# Changing a nanobody's interface with an enoyl-CoA hydratase/isomerase

The target is an enoyl-CoA hydratase/isomerase family protein from Acidobacteriota. Its sequence is: MMGSEDSLAPLLVEAHVATVVIRINRPPKRNALSQTSLEALDDIVSQLVKQTDVRAIIFTGTADVFASGADIRELQALDAAKAREFAECGQRLFQKIADAPQLTIAAINGPCMGGGLDLALACDMRVASSNAIFAHPGANLGIITGWGGTQRLPRLVGRARALEMFFTARRLTSLEALEWNLIDRISDPALEGALEIIKKNVP

The site is a mostly helical surface with adjoining loops, where hydrophobic side chains lie beside charged ones. The binder is a nanobody (VHH) of 117 residues, which starts as: QLQLVESGGGLVQAGGSLRLSCTASGSATAMGWFRQGPGKEREFVAYIVVDDGRTYYADSVKGRFTISRDNAKNTLYLQMNSLKSEDTAVYYCAADDEASPEIPIVWGKGTRVTVSS

Residues are numbered sequentially along each chain, with no antibody numbering scheme. Every structure and every effect on binding described here comes from computation, not from measurement.

In the starting model, the target's Leu163 and Phe167 are covered by a group of binder residues including Ala30, Phe34, Tyr47, Ile103 and Ile105. Binder Asp96 forms a salt bridge with target Arg159, and binder Arg54 forms another with target Glu164. Each round makes one change to the template, meaning the best design so far.

Round 1. Y47D is expected to give a far weaker binder. In the template, the binder's Tyr47 rests against target Glu164, Phe167 and Thr168, whereas the aspartate variant cannot be placed reliably on the target. Removing a broad aromatic surface and bringing a negative charge near Glu164 probably both count against it. Tyr47 stays.

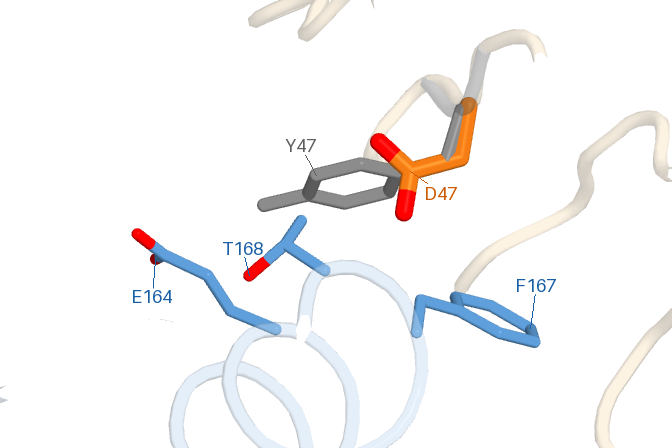
Y47D, with the variant laid onto the earlier pose, showing the old side chain in gray, the new one in orange and target Glu164, Phe167 and Thr168 in blue. The close-ups each come from a single predicted structure, whose polar contacts are dashed; the description keeps to bonds found in a majority of the models.

Round 2. S100R is predicted to boost binding. Ser100, in the binder's CDR3 loop, makes a backbone hydrogen bond to target Arg159, while Arg100 has no consistent partner on the target. Further along the loop, binder Pro104 gains packing against target Ile144. The benefit may be indirect, through loop shape or overall charge, but the contacts do not settle this. The variant becomes the template.

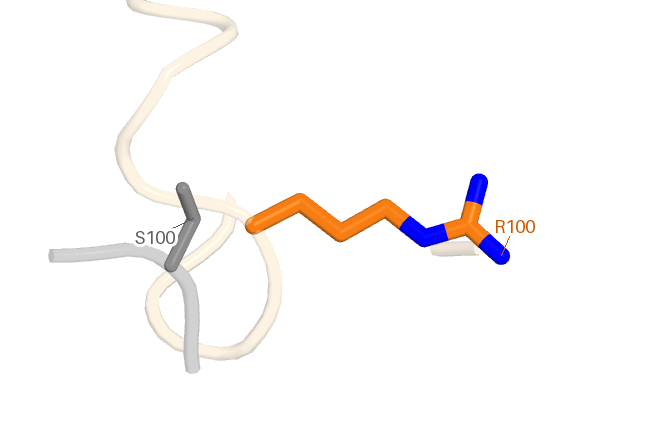
S100R, with no target residue near enough to be drawn.

Round 3. D96E is predicted to diminish binding sharply. The binder's Asp96 pairs with target Arg159 and also lies against target Leu163. Glutamate keeps the charge and adds just one methylene group, yet no dependable binding arrangement emerges. This suggests that the reach of the carboxylate matters, so the template keeps Asp96.

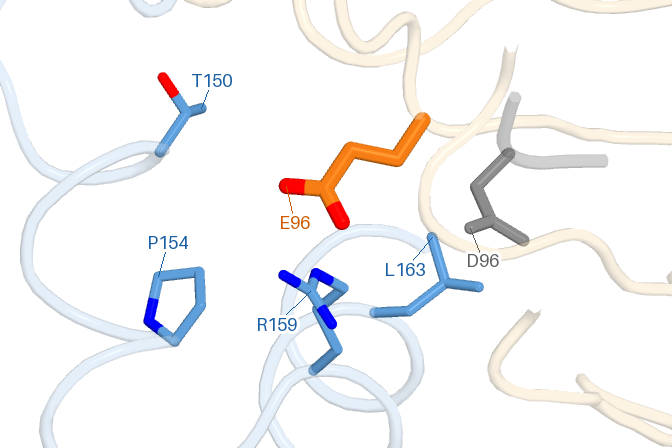
D96E beside target Thr150, Pro154, Arg159 and Leu163.

Round 4. With M31I, the nanobody is expected to be a much weaker binder. Both methionine and isoleucine at binder position 31 only graze target Phe167. Elsewhere, binder Tyr47 loses contacts it has in the current template: hydrogen bonds to the backbone of target Ala160 and Glu164, and packing against Leu163. A β-branched residue may disturb the binder's own packing, though the cause is uncertain. Met31 is retained.

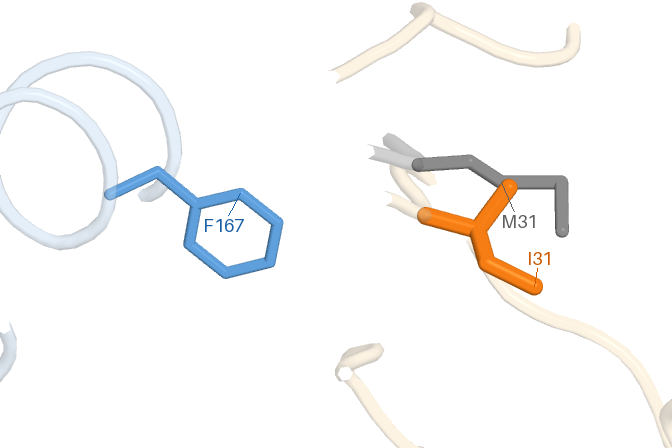
M31I with target Phe167.

Round 5. D96R greatly diminishes predicted binding. The binder gives up the aspartate that bridges to target Arg159 and touches Leu163, and the model finds no convincing placement for the variant. A long, positive side chain facing another arginine would plausibly bring both repulsion and crowding. The change is discarded.

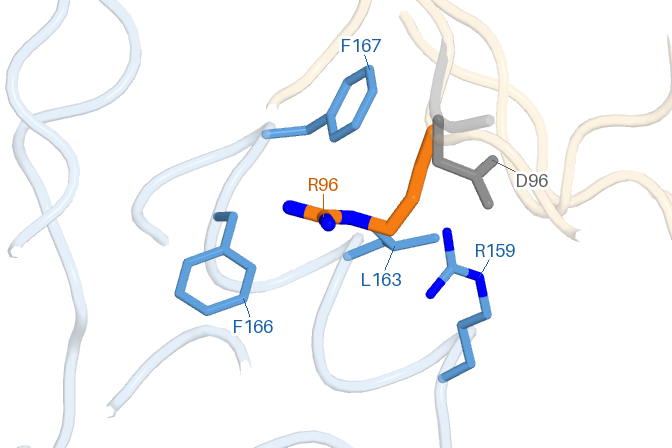
D96R, with the variant laid onto the earlier pose, among target Arg159, Leu163, Phe166 and Phe167.

Round 6. A95Y is expected to make a far weaker binder. Ala95, at the base of the binder's CDR3, has only marginal contact with target Phe167, and with tyrosine there the position of the whole binder becomes uncertain. Although an aromatic ring can be a good partner for phenylalanine, there is probably no room for one here. The template is unchanged.

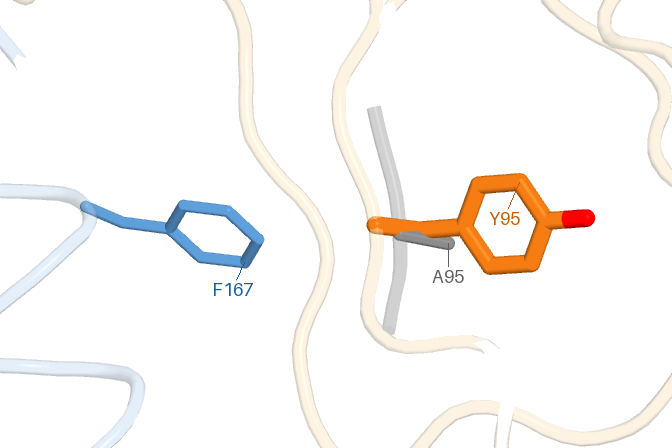
A95Y near target Phe167.

Round 7. Y56F is predicted to diminish binding by a wide margin. Binder Tyr56 leans on target Thr168, whereas phenylalanine sits against Glu164. Binder Ile105 gains contact with target Phe166, and Tyr47 loses the same contacts as in round 4. The change removes only a hydroxyl group, so one reading is that a wholly nonpolar ring is a poor neighbor for the charged Glu164. Tyr56 remains.

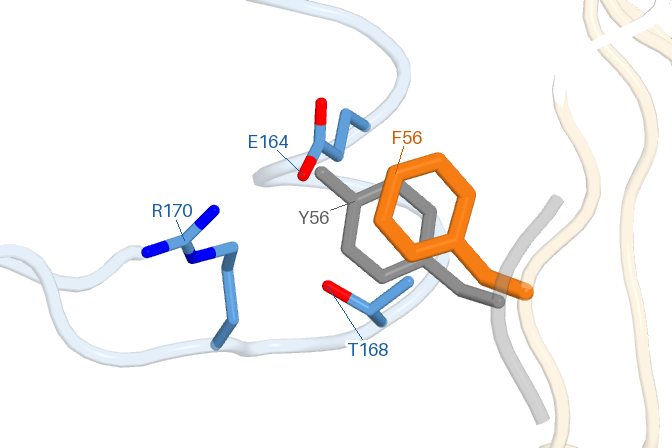
Y56F with target Glu164, Thr168 and Arg170.

Round 8. The D96L variant is expected to be a much weaker binder. Leucine might in principle preserve the contact that binder Asp96 makes with target Leu163, but it cannot form the salt bridge to Arg159, and no reliable complex is modelled. A longer acid, a base and a hydrophobic residue have now all fared badly, which points to a need for both short reach and negative charge. Asp96 is kept.

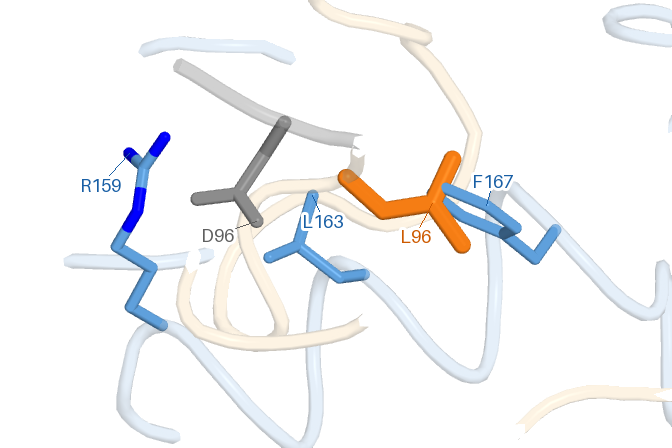
D96L, with the variant laid onto the earlier pose, beside target Arg159, Leu163 and Phe167.

Round 9. E102A is predicted to diminish binding severely. In the template, binder Glu102 only brushes target Gln151, and alanine makes similarly faint contact with Thr150 and Gln151. Binder Asp97 gains a backbone hydrogen bond to target Arg159, while binder Pro104 leaves target Ile144. These small shifts do not explain so large a loss, which may involve the loop's charge or conformation. Glu102 stays in place.

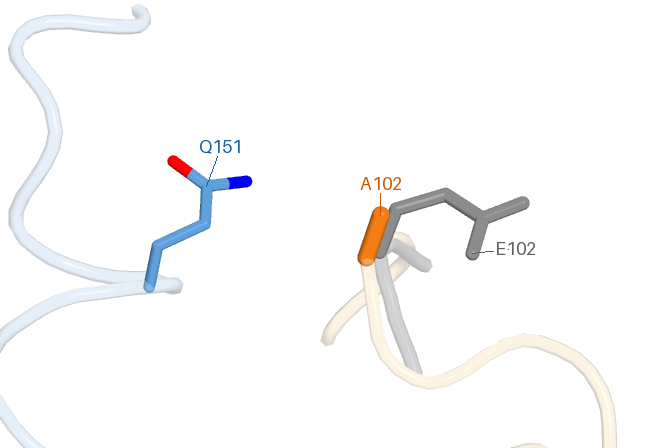
E102A next to target Gln151.

Round 10. A94M is expected to yield a far weaker binder. Binder Ala94 hardly reaches target Phe167 in this template, while methionine packs against the ring. Binder Asp97 gains its backbone hydrogen bond to target Arg159, and Tyr47 again loses the contacts described in round 4. More contact with Phe167 is evidently not enough, perhaps because the added bulk crowds the surrounding residues. The change is dropped.

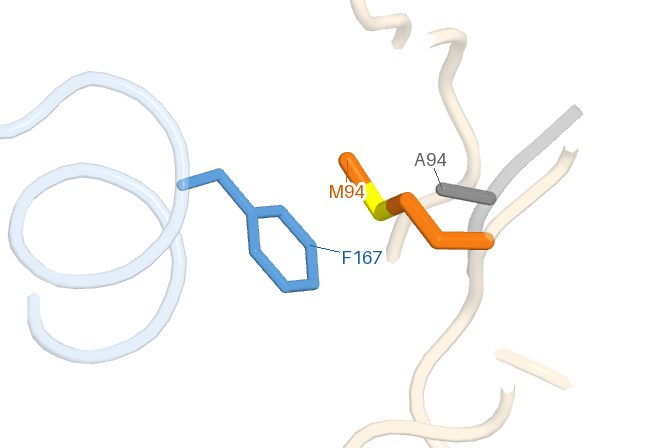
A94M with target Phe167.

Round 11. Y56Q leaves predicted binding about the same. The binder trades tyrosine's packing against target Thr168 for a glutamine that both touches and hydrogen-bonds to target Glu164. Taken with round 7, this suggests that a polar group matters more than a ring at position 56, since tyrosine and glutamine can donate hydrogen bonds and phenylalanine cannot. With no gain, the template keeps Tyr56.

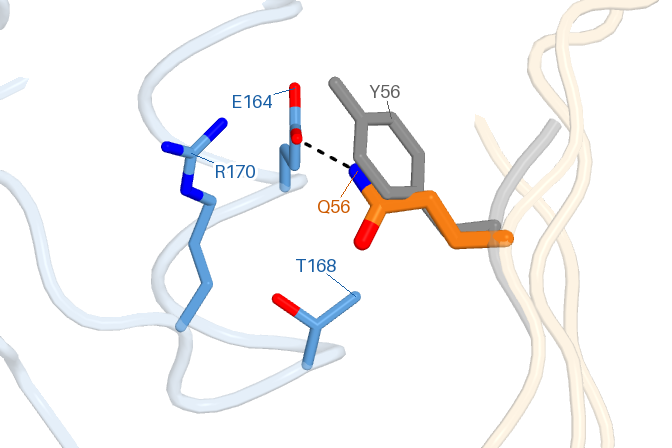
Y56Q with target Glu164, Thr168 and Arg170.

Round 12. With V49S, the design is expected to be a stronger binder. Binder Val49 just skims target Ala160, and the smaller, polar serine makes no persistent target contact. Binder Phe44 gains packing against target Phe167, so trimming position 49 may let this face settle differently. Tyr47 also loses the same contacts as in rounds 4, 7 and 10, so their loss alone is unlikely to explain those setbacks. Ser49 joins Arg100 in the template.

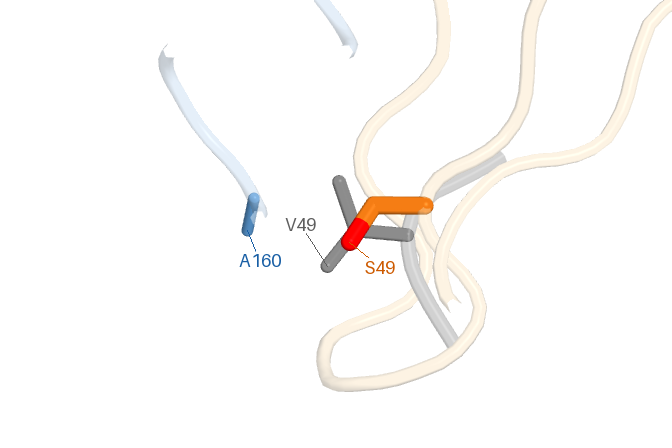
V49S near target Ala160.

Round 13. P101E is predicted to have little effect on binding. Binder Pro101 lightly touches target Thr150 and Arg159, while Glu101 makes a backbone hydrogen bond to Arg159 without forming a salt bridge. Binder Asp97 and Arg100 also gain backbone bonds to Arg159, and Ala94 meets target Phe167. However, binder Pro104 loses its packing against target Ile144, Thr150 and Phe166. The gains and losses appear to cancel, and Pro101 stays.

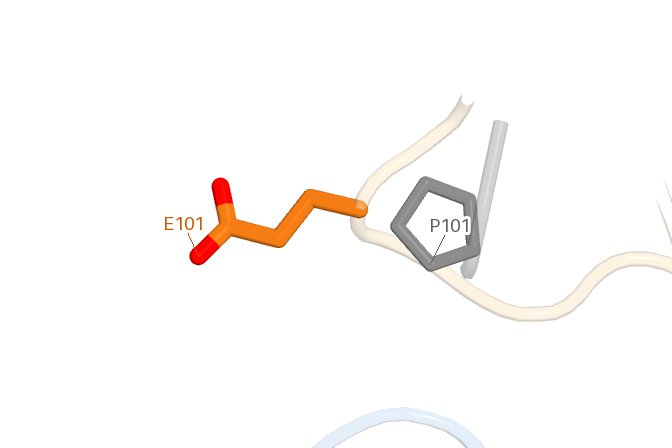
P101E, with the old binder laid onto the new pose and no target residue close enough to draw.

Round 14. R100S, which reverses round 2, is expected to bind about as well as the template. Serine restores the backbone hydrogen bond to target Arg159 that Arg100 lacks. Binder Ala94, Asp97 and Ile103 gain contacts with target Phe167, Arg159 and Pro154 respectively, while Pro104 loses the same packing as in round 13. Arginine's earlier advantage is not apparent with Ser49 present, so its value seems to depend on context. The template keeps Arg100.

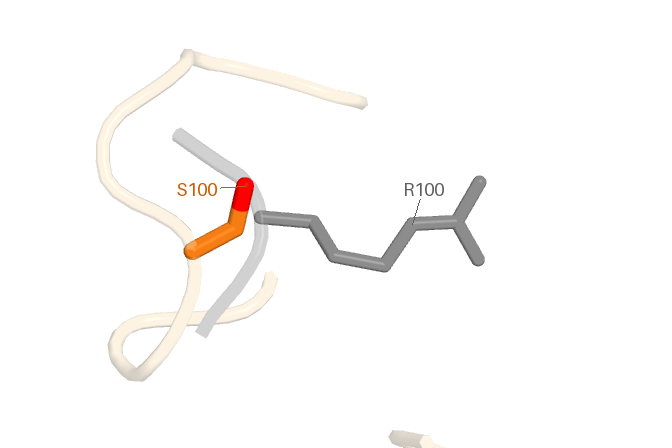
R100S, with the old binder laid onto the new pose and no target residue within drawing range.

Round 15. P104V is predicted to boost binding. Binder Pro104 lies against target Ile144, Thr150 and Phe166, whereas valine holds no steady contact. In exchange, binder Ala94 packs against target Phe167, and Asp97 and Arg100 make backbone hydrogen bonds to target Arg159. Removing proline's ring may let CDR3 adopt this arrangement more comfortably. Similar shifts bring no gain in rounds 13 and 14, however, so the contacts are an incomplete explanation. Val104 is carried forward.

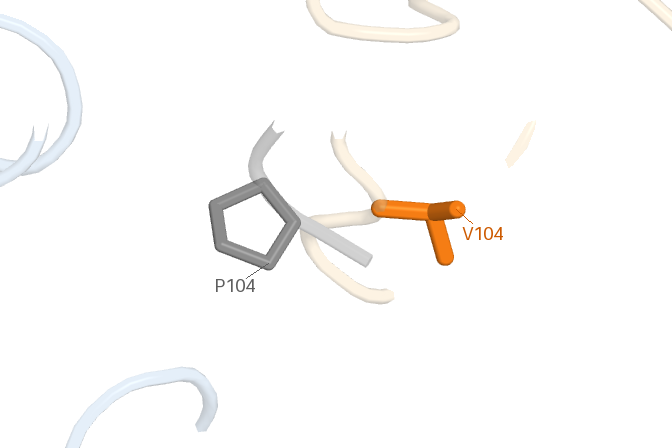
P104V, with the old binder laid onto the new pose and no target residue near enough to appear.

Round 16. E98Q makes essentially no difference to predicted binding. Glutamate and glutamine at binder position 98 both make only glancing contact with target Arg159. Unlike Asp96, this acid forms no salt bridge with it, which probably explains why its charge is dispensable. Glu98 is retained.

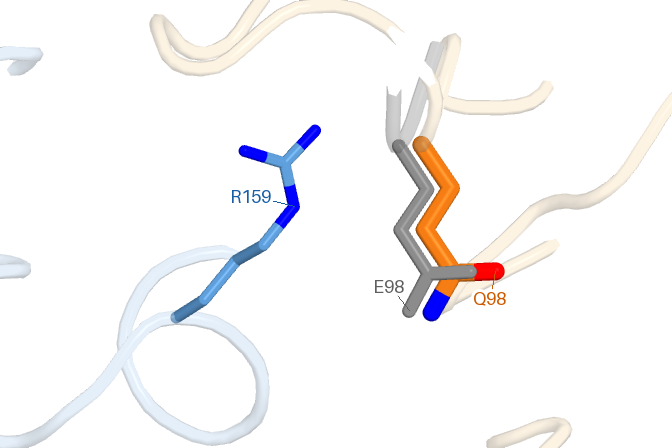
E98Q beside target Arg159.

The best design is the template from round 15, which carries V49S, S100R and P104V. Its interface is modelled with confidence, and it is expected to be a far stronger binder than the starting nanobody. Its sequence is: QLQLVESGGGLVQAGGSLRLSCTASGSATAMGWFRQGPGKEREFVAYISVDDGRTYYADSVKGRFTISRDNAKNTLYLQMNSLKSEDTAVYYCAADDEARPEIVIVWGKGTRVTVSS

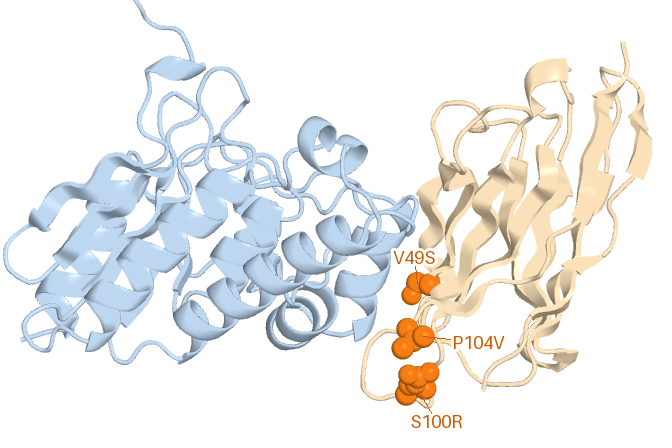
The whole final complex, with the target in pale blue, the binder in pale orange and the side chains changed by V49S, S100R and P104V as orange spheres.

For this target, the predictions favor a binder that covers Leu163 and Phe167 with closely fitting nonpolar side chains. The binder's aromatic Phe34, Phe44 and Tyr47, small Ala30 and Ala94, and aliphatic Ile103 and Ile105 supply that cover, and Trp107 extends it to target Leu141. Target Arg159 is the polar hub. It pairs with binder Asp96, where a short acid is preferred, and makes hydrogen bonds with Thr29 and the backbone at positions 97, 100 and 101. Binder Arg54 pairs with target Glu164, and nearby position 56 does best with a side chain able to hydrogen-bond.

The predictions disfavor bulky residues at binder positions 94 and 95, aspartate at 47, isoleucine at 31, phenylalanine at 56, alanine at 102 and every tested replacement of Asp96. They favor keeping that core intact and adjusting its margins, with serine at 49, valine at 104 and, in some contexts, arginine at 100, where the side chains seem to help indirectly.